The target is a bacterial oxidoreductase of the short-chain dehydrogenase/reductase (SDR) family.

Target sequence: MGVNVKGVFLMSKHAIPTMLNGGVIVNSGSGWGLVGGLNAASYCASKGAVVQLTRAMALDHAKQGIRVNCICPGDIDTPLLMNEADQLMVNRDAFRAAAANRPLGRIGTPKDVAQSVLYLASKAAEFVTGTTLVVDGGGLAGSTS

The site takes in a helix running through the target's Met11 and His14, a strand around Val26, another helix carrying Val117 and Leu118, and nearby loops. The binder is a 63-residue minibinder.

Starting design: MPESTRERVERILERHRGRSPVVVYMQDPGDLDDESIEELRREIGPARHIVFTKEDIEEYPRE

Co-folded model of the target and the binder:
Amino acid sequence: MGVNVKGVFLMSKHAIPTMLNGGVIVNSGSGWGLVGGLNAASYCASKGAVVQLTRAMALDHAKQGIRVNCICPGDIDTPLLMNEADQLMVNRDAFRAAAANRPLGRIGTPKDVAQSVLYLASKAAEFVTGTTLVVDGGGLAGSTS
Amino acid sequence: MPESTRERVERILERHRGRSPVVVYMQDPGDLDDESIEELRREIGPARHIVFTKEDIEEYPRE
């Protein structure tokens, strides 16, 4: 079980007792917590665990007025993504262009993720708990070929 | 002795005790950058809520 799962569990275990008037937790998942990816079994397993922890925590803490959801981003234009390009010996601009090959026609940005987190934290999402919100420009919605 | 994960979380959240905090945990380098994190903190509720990153809990080695 990777640092991703342990961190989510420990953060939630220690944060929840301080949330006496309810609150919102947004966990960092991934599209690979919902579907598999080649050569990424450990990463997929850890992110799948985050998805299930999100569901369990939402059920356990709903009566306390605490909503727990998971963001599942696709490819986001960040140093993490660029490190992957470097490790694969792929030009960063070419890697970024390939990541734009999704239904919305562009790579995601940190702002795209932040706006989705804001939604989950907002009153607009008061009836939303235990869910995964995929932020990938349609990447996982289905096959187009 | 280094501060444990539990101690760091408790210290970060103490200033929001008894409120309705928003906890965002980004345990990887993340899909958020510093600018987006600051924007989230401002937009979510500068009066009541906290958003924090992996750096606020720096005992985790990078994977």
């Amino acid at each position: 079980m990777g640092v991703n799962v342990k961190g989510v569990f420990l953060m939630s275990k220690h944060a929840i007792p301080t949330m006496l008037n309810g609150g919102v937790i947004v966990n960092s998942g991934s599209g690979w917590g919902l579907v598999g990816g080649l050569n990424a079994a450990s990463y997929c397993a850890s992110k799948g665990a985050v998805v299930q922890l999100t569901r369990a925590m939402a059920l356990d803490h709903a009566k306390q007025g605490i909503r727990v959801n998971c963001i599942c981003p696709g490819d986001i234009d960040t140093p993490l993504l660029m490190n992957e390009a470097d490790q694969l010996m792929v030009n960063r601009d070419a890697f970024r262009a390939a990541a734009a090959n999704r239904p919305l026609g562009r790579i995601g940005t940190p702002k795209d993720v932040a706006q989705s987190v804001l939604y989950l934290a907002s009153k607009a999402a008061e009836f939303v708990t235990g869910t995964t919100l995929v932020v990938d420009g349609g990447g996982l919605a289905g096959s187009t070929s | 002795m280094p501060e444990s994960t539990r101690e760091r979380v408790e210290r970060i959240l103490e200033r929001h005790r008894g409120r309705s905090p928003v906890v965002v945990y980004m345990q990887d380098p993340g899909d958020l950058d510093d600018e987006s994190i600051e924007e989230l903190r401002r937009e979510i509720g500068p009066a009541r809520h906290i958003v924090f990153t992996k750096e606020d809990i720096e005992e985790y080695p990078r994977e």

All structures and binding effects here are computed, and none is measured. Mutations are always in the binder, and each round is made from and compared with the baseline, meaning the best design so far.

## Round 1

Putting isoleucine in place of Val23 and methionine in place of Gln27 is neutral for predicted binding. Neither this variant nor the starting design docks reliably, so there are no contacts to compare. The start remains the baseline.

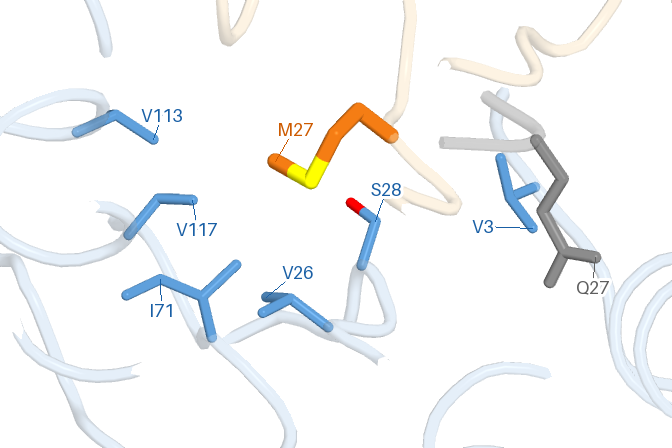
Methionine in place of Gln27 near target Val26, Ser28 and Ile71, with the old binder laid onto the new pose, the old side chain gray, the new one orange and target residues blue. Here and below, any dashes link polar atoms that lie close in one sampled model; the text follows the consensus of the predictions, so the two can differ.

## Round 2

With serine in place of Arg19, lysine in place of Val23, tyrosine in place of Leu32 and alanine in place of Asp33, predicted binding falls below the baseline. The placement is still too uncertain to explain why, and the mutations are dropped.

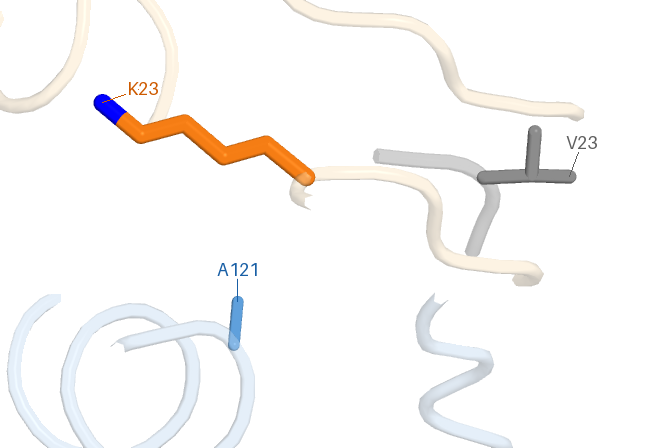
Lysine in place of Val23 near target Ala121, with the old binder laid onto the new pose.

## Round 3

According to the prediction, a variant with isoleucine in place of Tyr25 and leucine in place of Gln27 binds much like the baseline. These greasier side chains do not settle the binder into a dependable position, and neither is kept.

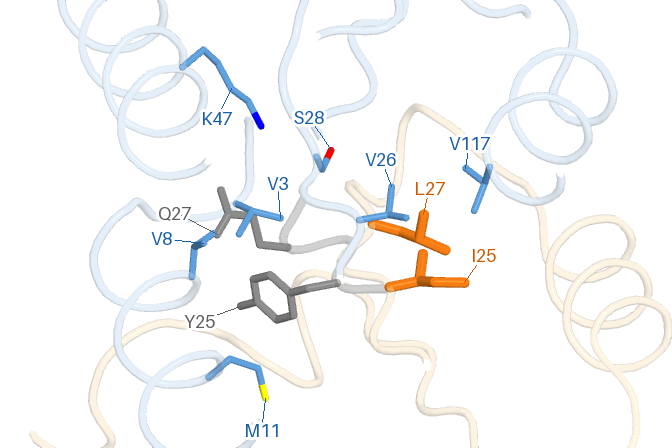
Isoleucine in place of Tyr25 and leucine in place of Gln27, with target Val8, Met11, Val26 and Lys47.

## Round 4

For glycine in place of Ser20, arginine in place of Val22, methionine in place of Gln27 and glutamine in place of Glu39, predicted affinity stays about the same. The docking remains unresolved and the baseline stands.

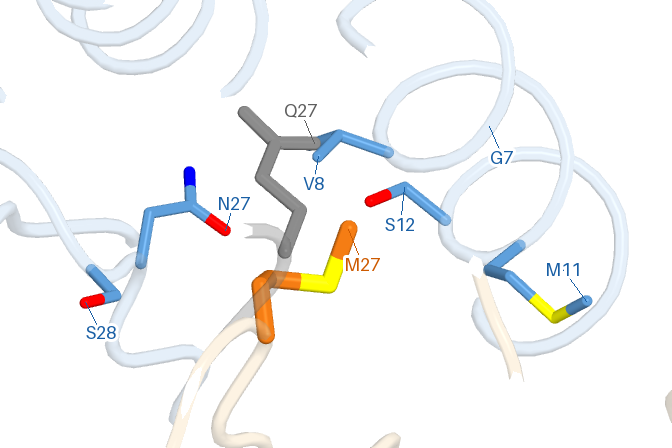
Methionine in place of Gln27 near target Val8, Met11 and Asn27, with the old binder laid onto the new pose.

## Round 5

With asparagine in place of Tyr25, phenylalanine in place of Asp31, isoleucine in place of Leu32 and leucine in place of Ser36, the modelled hold on the target is essentially unchanged. A defined pose does appear. Asn25, in the binder's first strand, pairs its backbone with target Val26 and Ser28 and hydrogen-bonds to target Ser12 and Asn27. Phe31 rests on target Pro73, and Leu36 on target Pro110 and Val113. This brings no clear advantage, so nothing is carried forward.

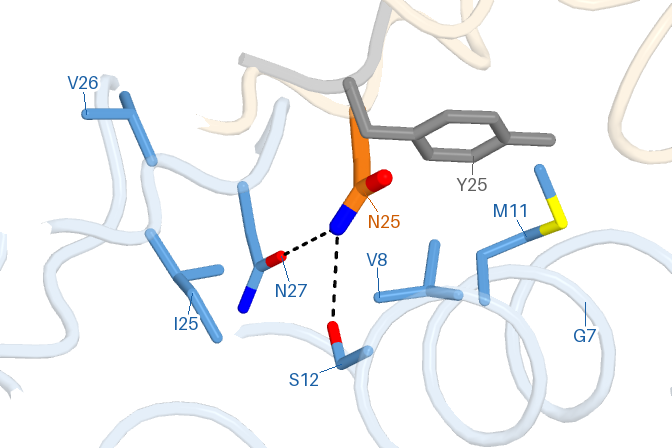
Asparagine in place of Tyr25 among target Val8, Met11, Ser12 and Asn27.

## Round 6

For phenylalanine in place of Tyr25 and alanine in place of Pro61, the predicted outcome is a gain. Where the baseline has no settled interface, Phe25 pairs its backbone with target Val26 and Ser28 and sets its ring against target Val8, Met11, Ile25 and Asn27. That largely nonpolar patch plausibly suits a ring without tyrosine's hydroxyl. Ala61, in the third helix, touches target Val3 and Lys6, with a backbone hydrogen bond to the lysine. Either mutation could be responsible, and both enter the baseline.

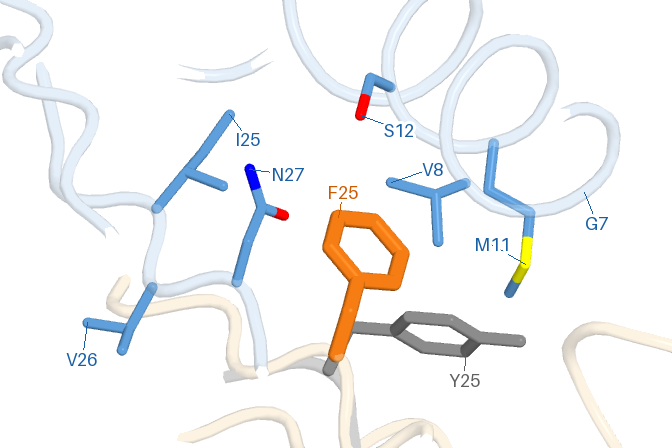
Phenylalanine in place of Tyr25 among target Val8, Met11, Ile25 and Asn27.

## Round 7

Putting asparagine in place of Ser20 and aspartate in place of Gln27 helps predicted binding. Both sit in loops flanking the first strand. Ser20 only grazes the target, whereas Asn20 hydrogen-bonds to the backbone of target Gly23. Gln27 lies against target Val8 and Ser28, while Asp27 hydrogen-bonds to target Asn4 and forms a salt bridge with target Lys47. These polar pairings may help anchor the strand's ends, and both mutations are kept.

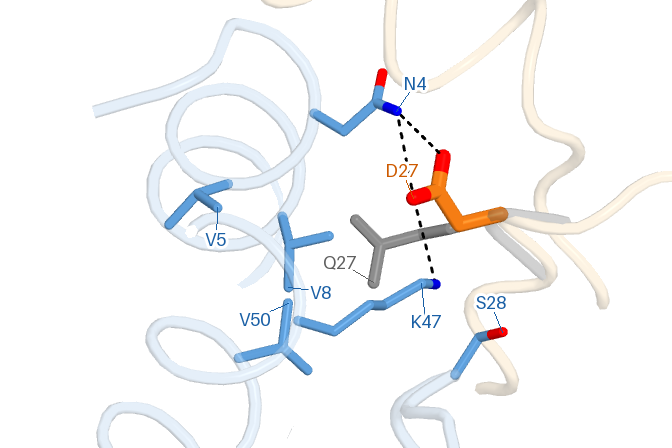
Aspartate in place of Gln27, with target Asn4, Val8, Ser28 and Lys47.

## Round 8

With isoleucine in place of Val23 and aspartate in place of Glu58, predicted binding is on a par with the baseline. Ile23 repeats what valine does, contacting target Met19 and pairing with the backbone of target Val24 and Val26. Asp58 gains a hydrogen bond to target Asn4, which Glu58 only brushes, but the binder's Asp27 loses its salt bridge. The changes may cancel, and the baseline stays.

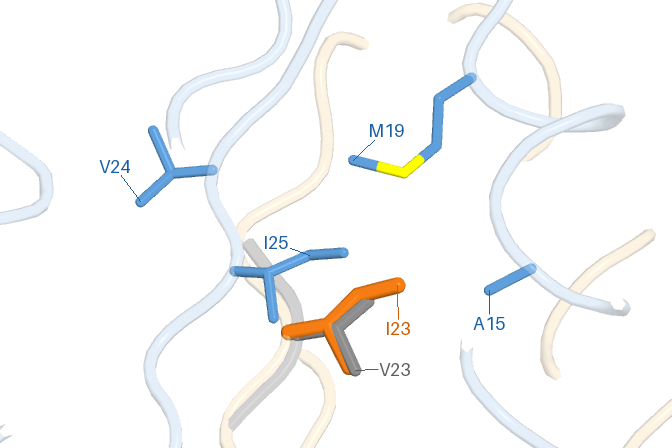
Isoleucine in place of Val23 beside target Ala15, Met19, Val24 and Ile25.

## Round 9

According to the prediction, a variant with glycine in place of Arg17, valine in place of Gly30 and phenylalanine in place of His49 binds better than the baseline. Arg17's hydrogen bond to target Pro17 and its packing against target Thr18 and Leu20 disappear. However, the first helix gains hydrogen bonds from Leu13's backbone to target Thr18 and from Glu14 to target His14, perhaps because it can reseat without the long side chain. Val30 reaches target Leu80, which glycine does not, and position 49 stays out of steady contact. All three mutations are carried forward, their separate effects unknown.

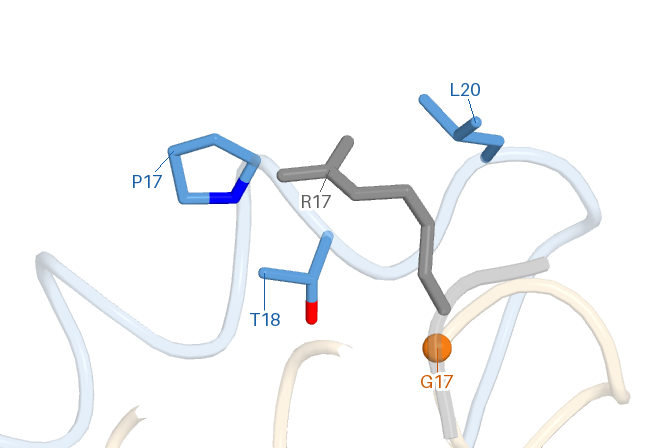
Glycine in place of Arg17 near target Pro17, Thr18 and Leu20.

## Round 10

For aspartate in place of Pro29 and proline in place of Asp31, predicted affinity stays about level. Position 29 trades contact with target Leu80 for a hydrogen bond to target Tyr43 and a salt bridge with target Lys47. Position 31 gives up a hydrogen bond to target Ser28 and moves from target Pro73 to Ile76 and Thr78. The loop seems to swap one workable arrangement for another, and the baseline stands.

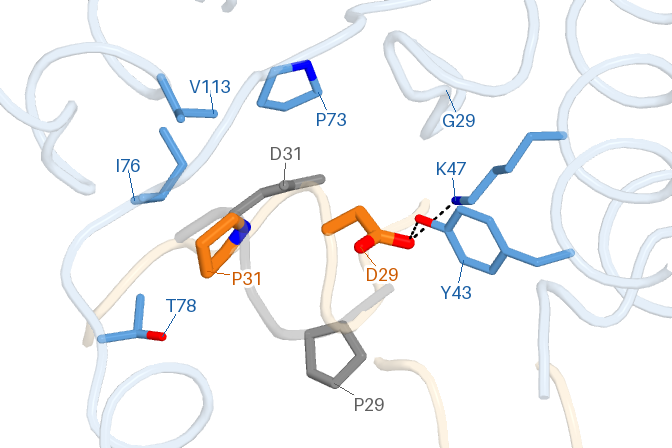
Aspartate in place of Pro29 and proline in place of Asp31, with target Tyr43, Lys47, Ile76 and Thr78.

## Round 11

With histidine in place of Leu13, glutamate in place of Val22, methionine in place of Phe25 and glutamine in place of Glu43, the modelled hold loosens sharply. The pose shifts. Met25 leaves the Phe25 patch for target Val26 and Val117 and loses its backbone pairing. Glu22 lacks valine's packing against target Val24 and Ala121, and His13 lacks leucine's against target His14 and Ala15. Gln43 still meets target Leu118. Losing several nonpolar anchors together probably explains the drop, and the variant is discarded.

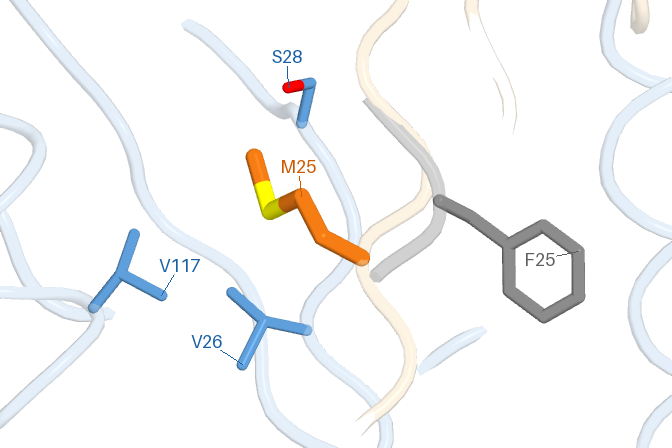
Methionine in place of Phe25 near target Val26, Ser28 and Val117, with the old binder laid onto the new pose.

## Round 12

For alanine in place of Val9 and arginine in place of Glu10, the predicted outcome is a loss. The smaller Ala9 hardly reaches target Met11, and Arg10 does not keep glutamate's contact with target His14. The binder's Leu13 and Glu14 also let go of that histidine, suggesting a less well seated first helix. Neither mutation is kept.

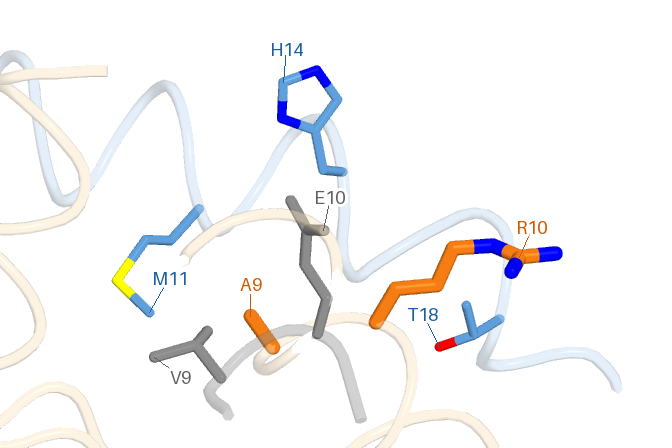
Alanine in place of Val9 and arginine in place of Glu10, facing target Met11, His14 and Thr18.

## Round 13

Putting alanine in place of Val24 and asparagine in place of Asp56 hurts predicted binding, and both are dropped. Val24 only skims target Val26 and Val117, alanine skims just the former, and position 56 stays marginal to target Met11. These contacts explain little, though alanine's weaker preference for strands could matter.

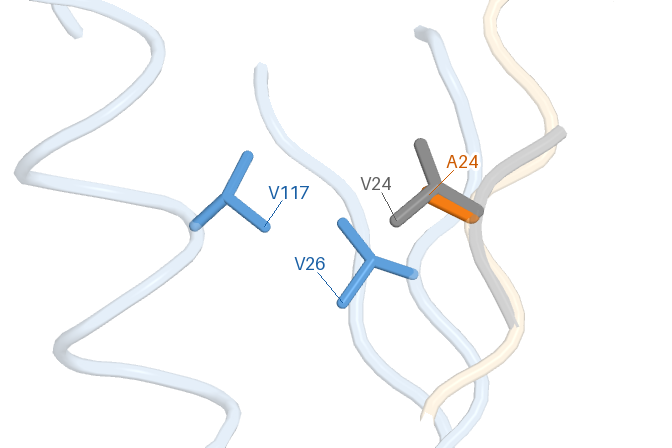
Alanine in place of Val24 near target Val26 and Val117.

## Round 14

With proline in place of Glu10, methionine in place of Phe52 and valine in place of Ile57, predicted binding falls far below the baseline. Met52 still meets target Met11, and Val57 keeps isoleucine's contacts with target Gly7, Val8 and Met11. Pro10, however, loses target His14, as do the binder's Leu13 and Glu14. Proline lacks the backbone NH a helix needs, making it the likeliest culprit, though it is not tested alone. The baseline stays.

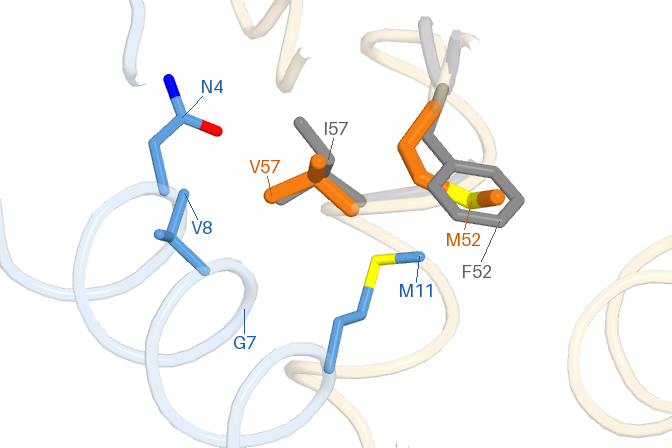
Valine in place of Ile57 and methionine in place of Phe52, with target Asn4, Gly7, Val8 and Met11.

## Round 15

According to the prediction, a variant with glutamate in place of Arg15, glutamine in place of Gly18, isoleucine in place of Val23 and aspartate in place of Pro29 binds better than the baseline. Gln18 keeps glycine's backbone bond to target Asn21, adds one to target Thr18 and lies against target Leu20. Asp29 exchanges target Leu80 for a hydrogen bond to target Tyr43. Ile23 matches valine's contacts, and position 15 has no steady partner. Since Ile23 and Asp29 each appear in an earlier neutral round, Gln18 is a tempting but unproven explanation. All four join the baseline.

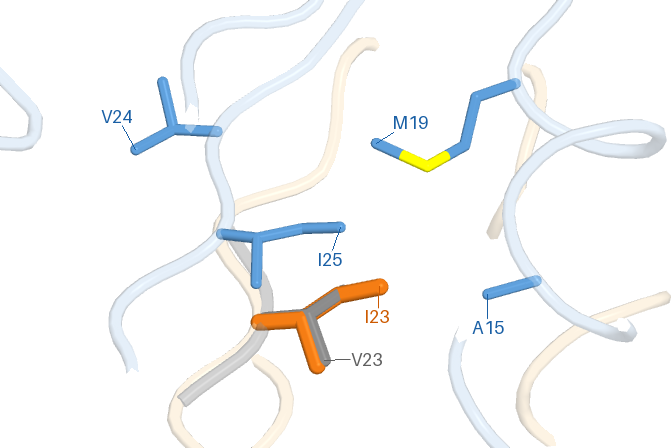
Isoleucine in place of Val23, with target Ala15, Met19, Val24 and Ile25.

## Round 16

For glycine in place of Pro21, leucine in place of Tyr60 and aspartate in place of Ala61, predicted affinity goes down steeply. Gly21 keeps the backbone pairing with target Val24 but loses proline's contact with target Met19, and probably its rigidity too. Leu60 stays on target Leu10 but trades Met11 for His14, while the binder's Val9, Glu10 and Glu14 lose their partners on that helix. A new salt bridge from Asp61 to target Lys6 evidently cannot compensate, and the variant is dropped.

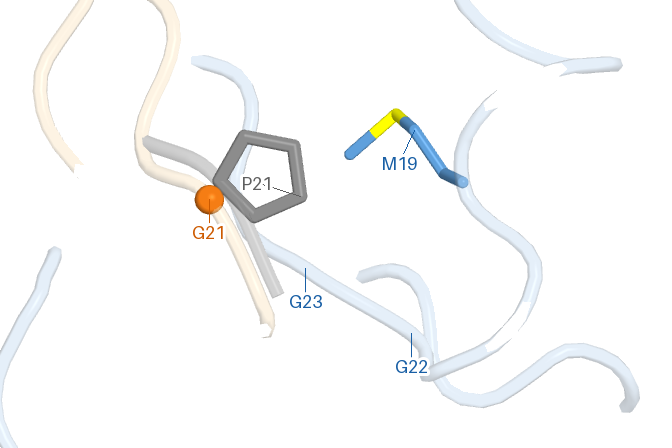
Glycine in place of Pro21 near target Met19, Gly22 and Gly23.

## Round 17

With alanine in place of Val9, isoleucine in place of Leu40 and aspartate in place of Ile57, the modelled hold loosens greatly. Ala9 still touches target Met11, and Ile40 retains leucine's contacts with target Ala114, Val117 and Leu118. Asp57 abandons the surface that isoleucine covers at target Asn4, Gly7, Val8 and Met11, presumably because a charge is costly to bury there. The first helix also loses its baseline contacts with target His14. Nothing is kept.

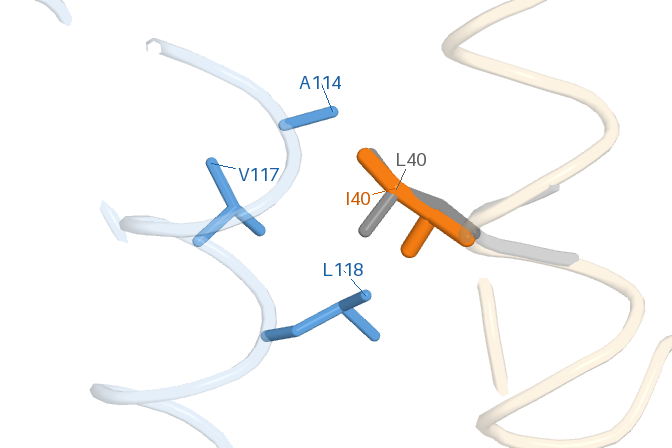
Isoleucine in place of Leu40 against target Ala114, Val117 and Leu118.

## Round 18

For phenylalanine in place of Leu13 and aspartate in place of Ser36, the predicted outcome is a wash. Phe13 covers target His14 and Ala15 as leucine does, though without the backbone bond to target Thr18. Position 36, in the second helix, moves from target Pro110 to Ala114. The binder's Glu14 loses its hydrogen bond to target His14, so that bond looks dispensable here. The baseline stays.

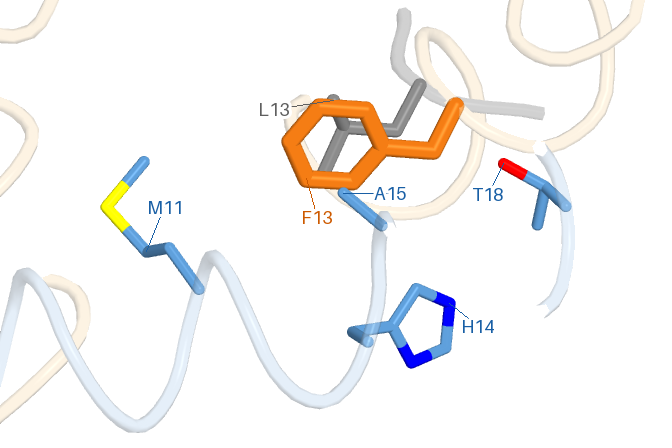
Phenylalanine in place of Leu13 beside target Met11, His14, Ala15 and Thr18.

## What the predictions favor

The best design is the round 15 variant, which carries the mutations from rounds 6, 7, 9 and 15. It has a confidently modelled interface and is predicted to bind far better than the start.

Final design: MPESTRERVERILEEHGQRNPVIVFMDDDVDLDDESIEELRREIGPARFIVFTKEDIEEYARE

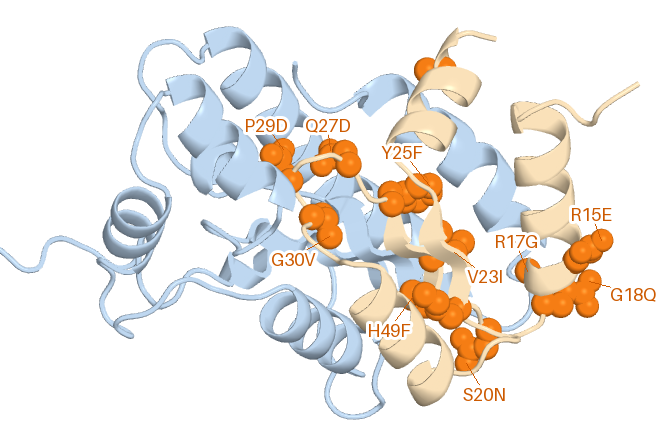
The whole final complex, with the target pale blue, the binder pale orange and side chains that differ from the start as orange spheres.

The predictions favor a binder that pairs backbone to backbone with the target's strand at Val24 and Val26, with nonpolar packing around it. On the binder, that means proline at 21 and valine or isoleucine at 23 against target Met19, valine at 22, and phenylalanine at 25 against target Val8, Met11 and Ile25. The binder's Val9, Phe52, Ile57 and Tyr60 also gather around target Met11, while its Leu40 and Ile44 cover the helix bearing target Leu118.

Target His14 is best met by glutamate at binder position 10 and a large hydrophobic residue at 13. Polar side chains fit the binder's loops, with Gln18 and Asn20 at one end of the strand, and Asp27 and Asp29 facing target Lys47 and Tyr43 at the other.

The predictions argue against charges at binder positions 22 and 57, proline in the first helix, and smaller side chains at 9, 21, 24, 25 and 60. Since every round combines mutations, these are tendencies rather than proven single effects. In these models, an added salt bridge or hydrogen bond does not make up for lost hydrophobic packing at the core of the interface.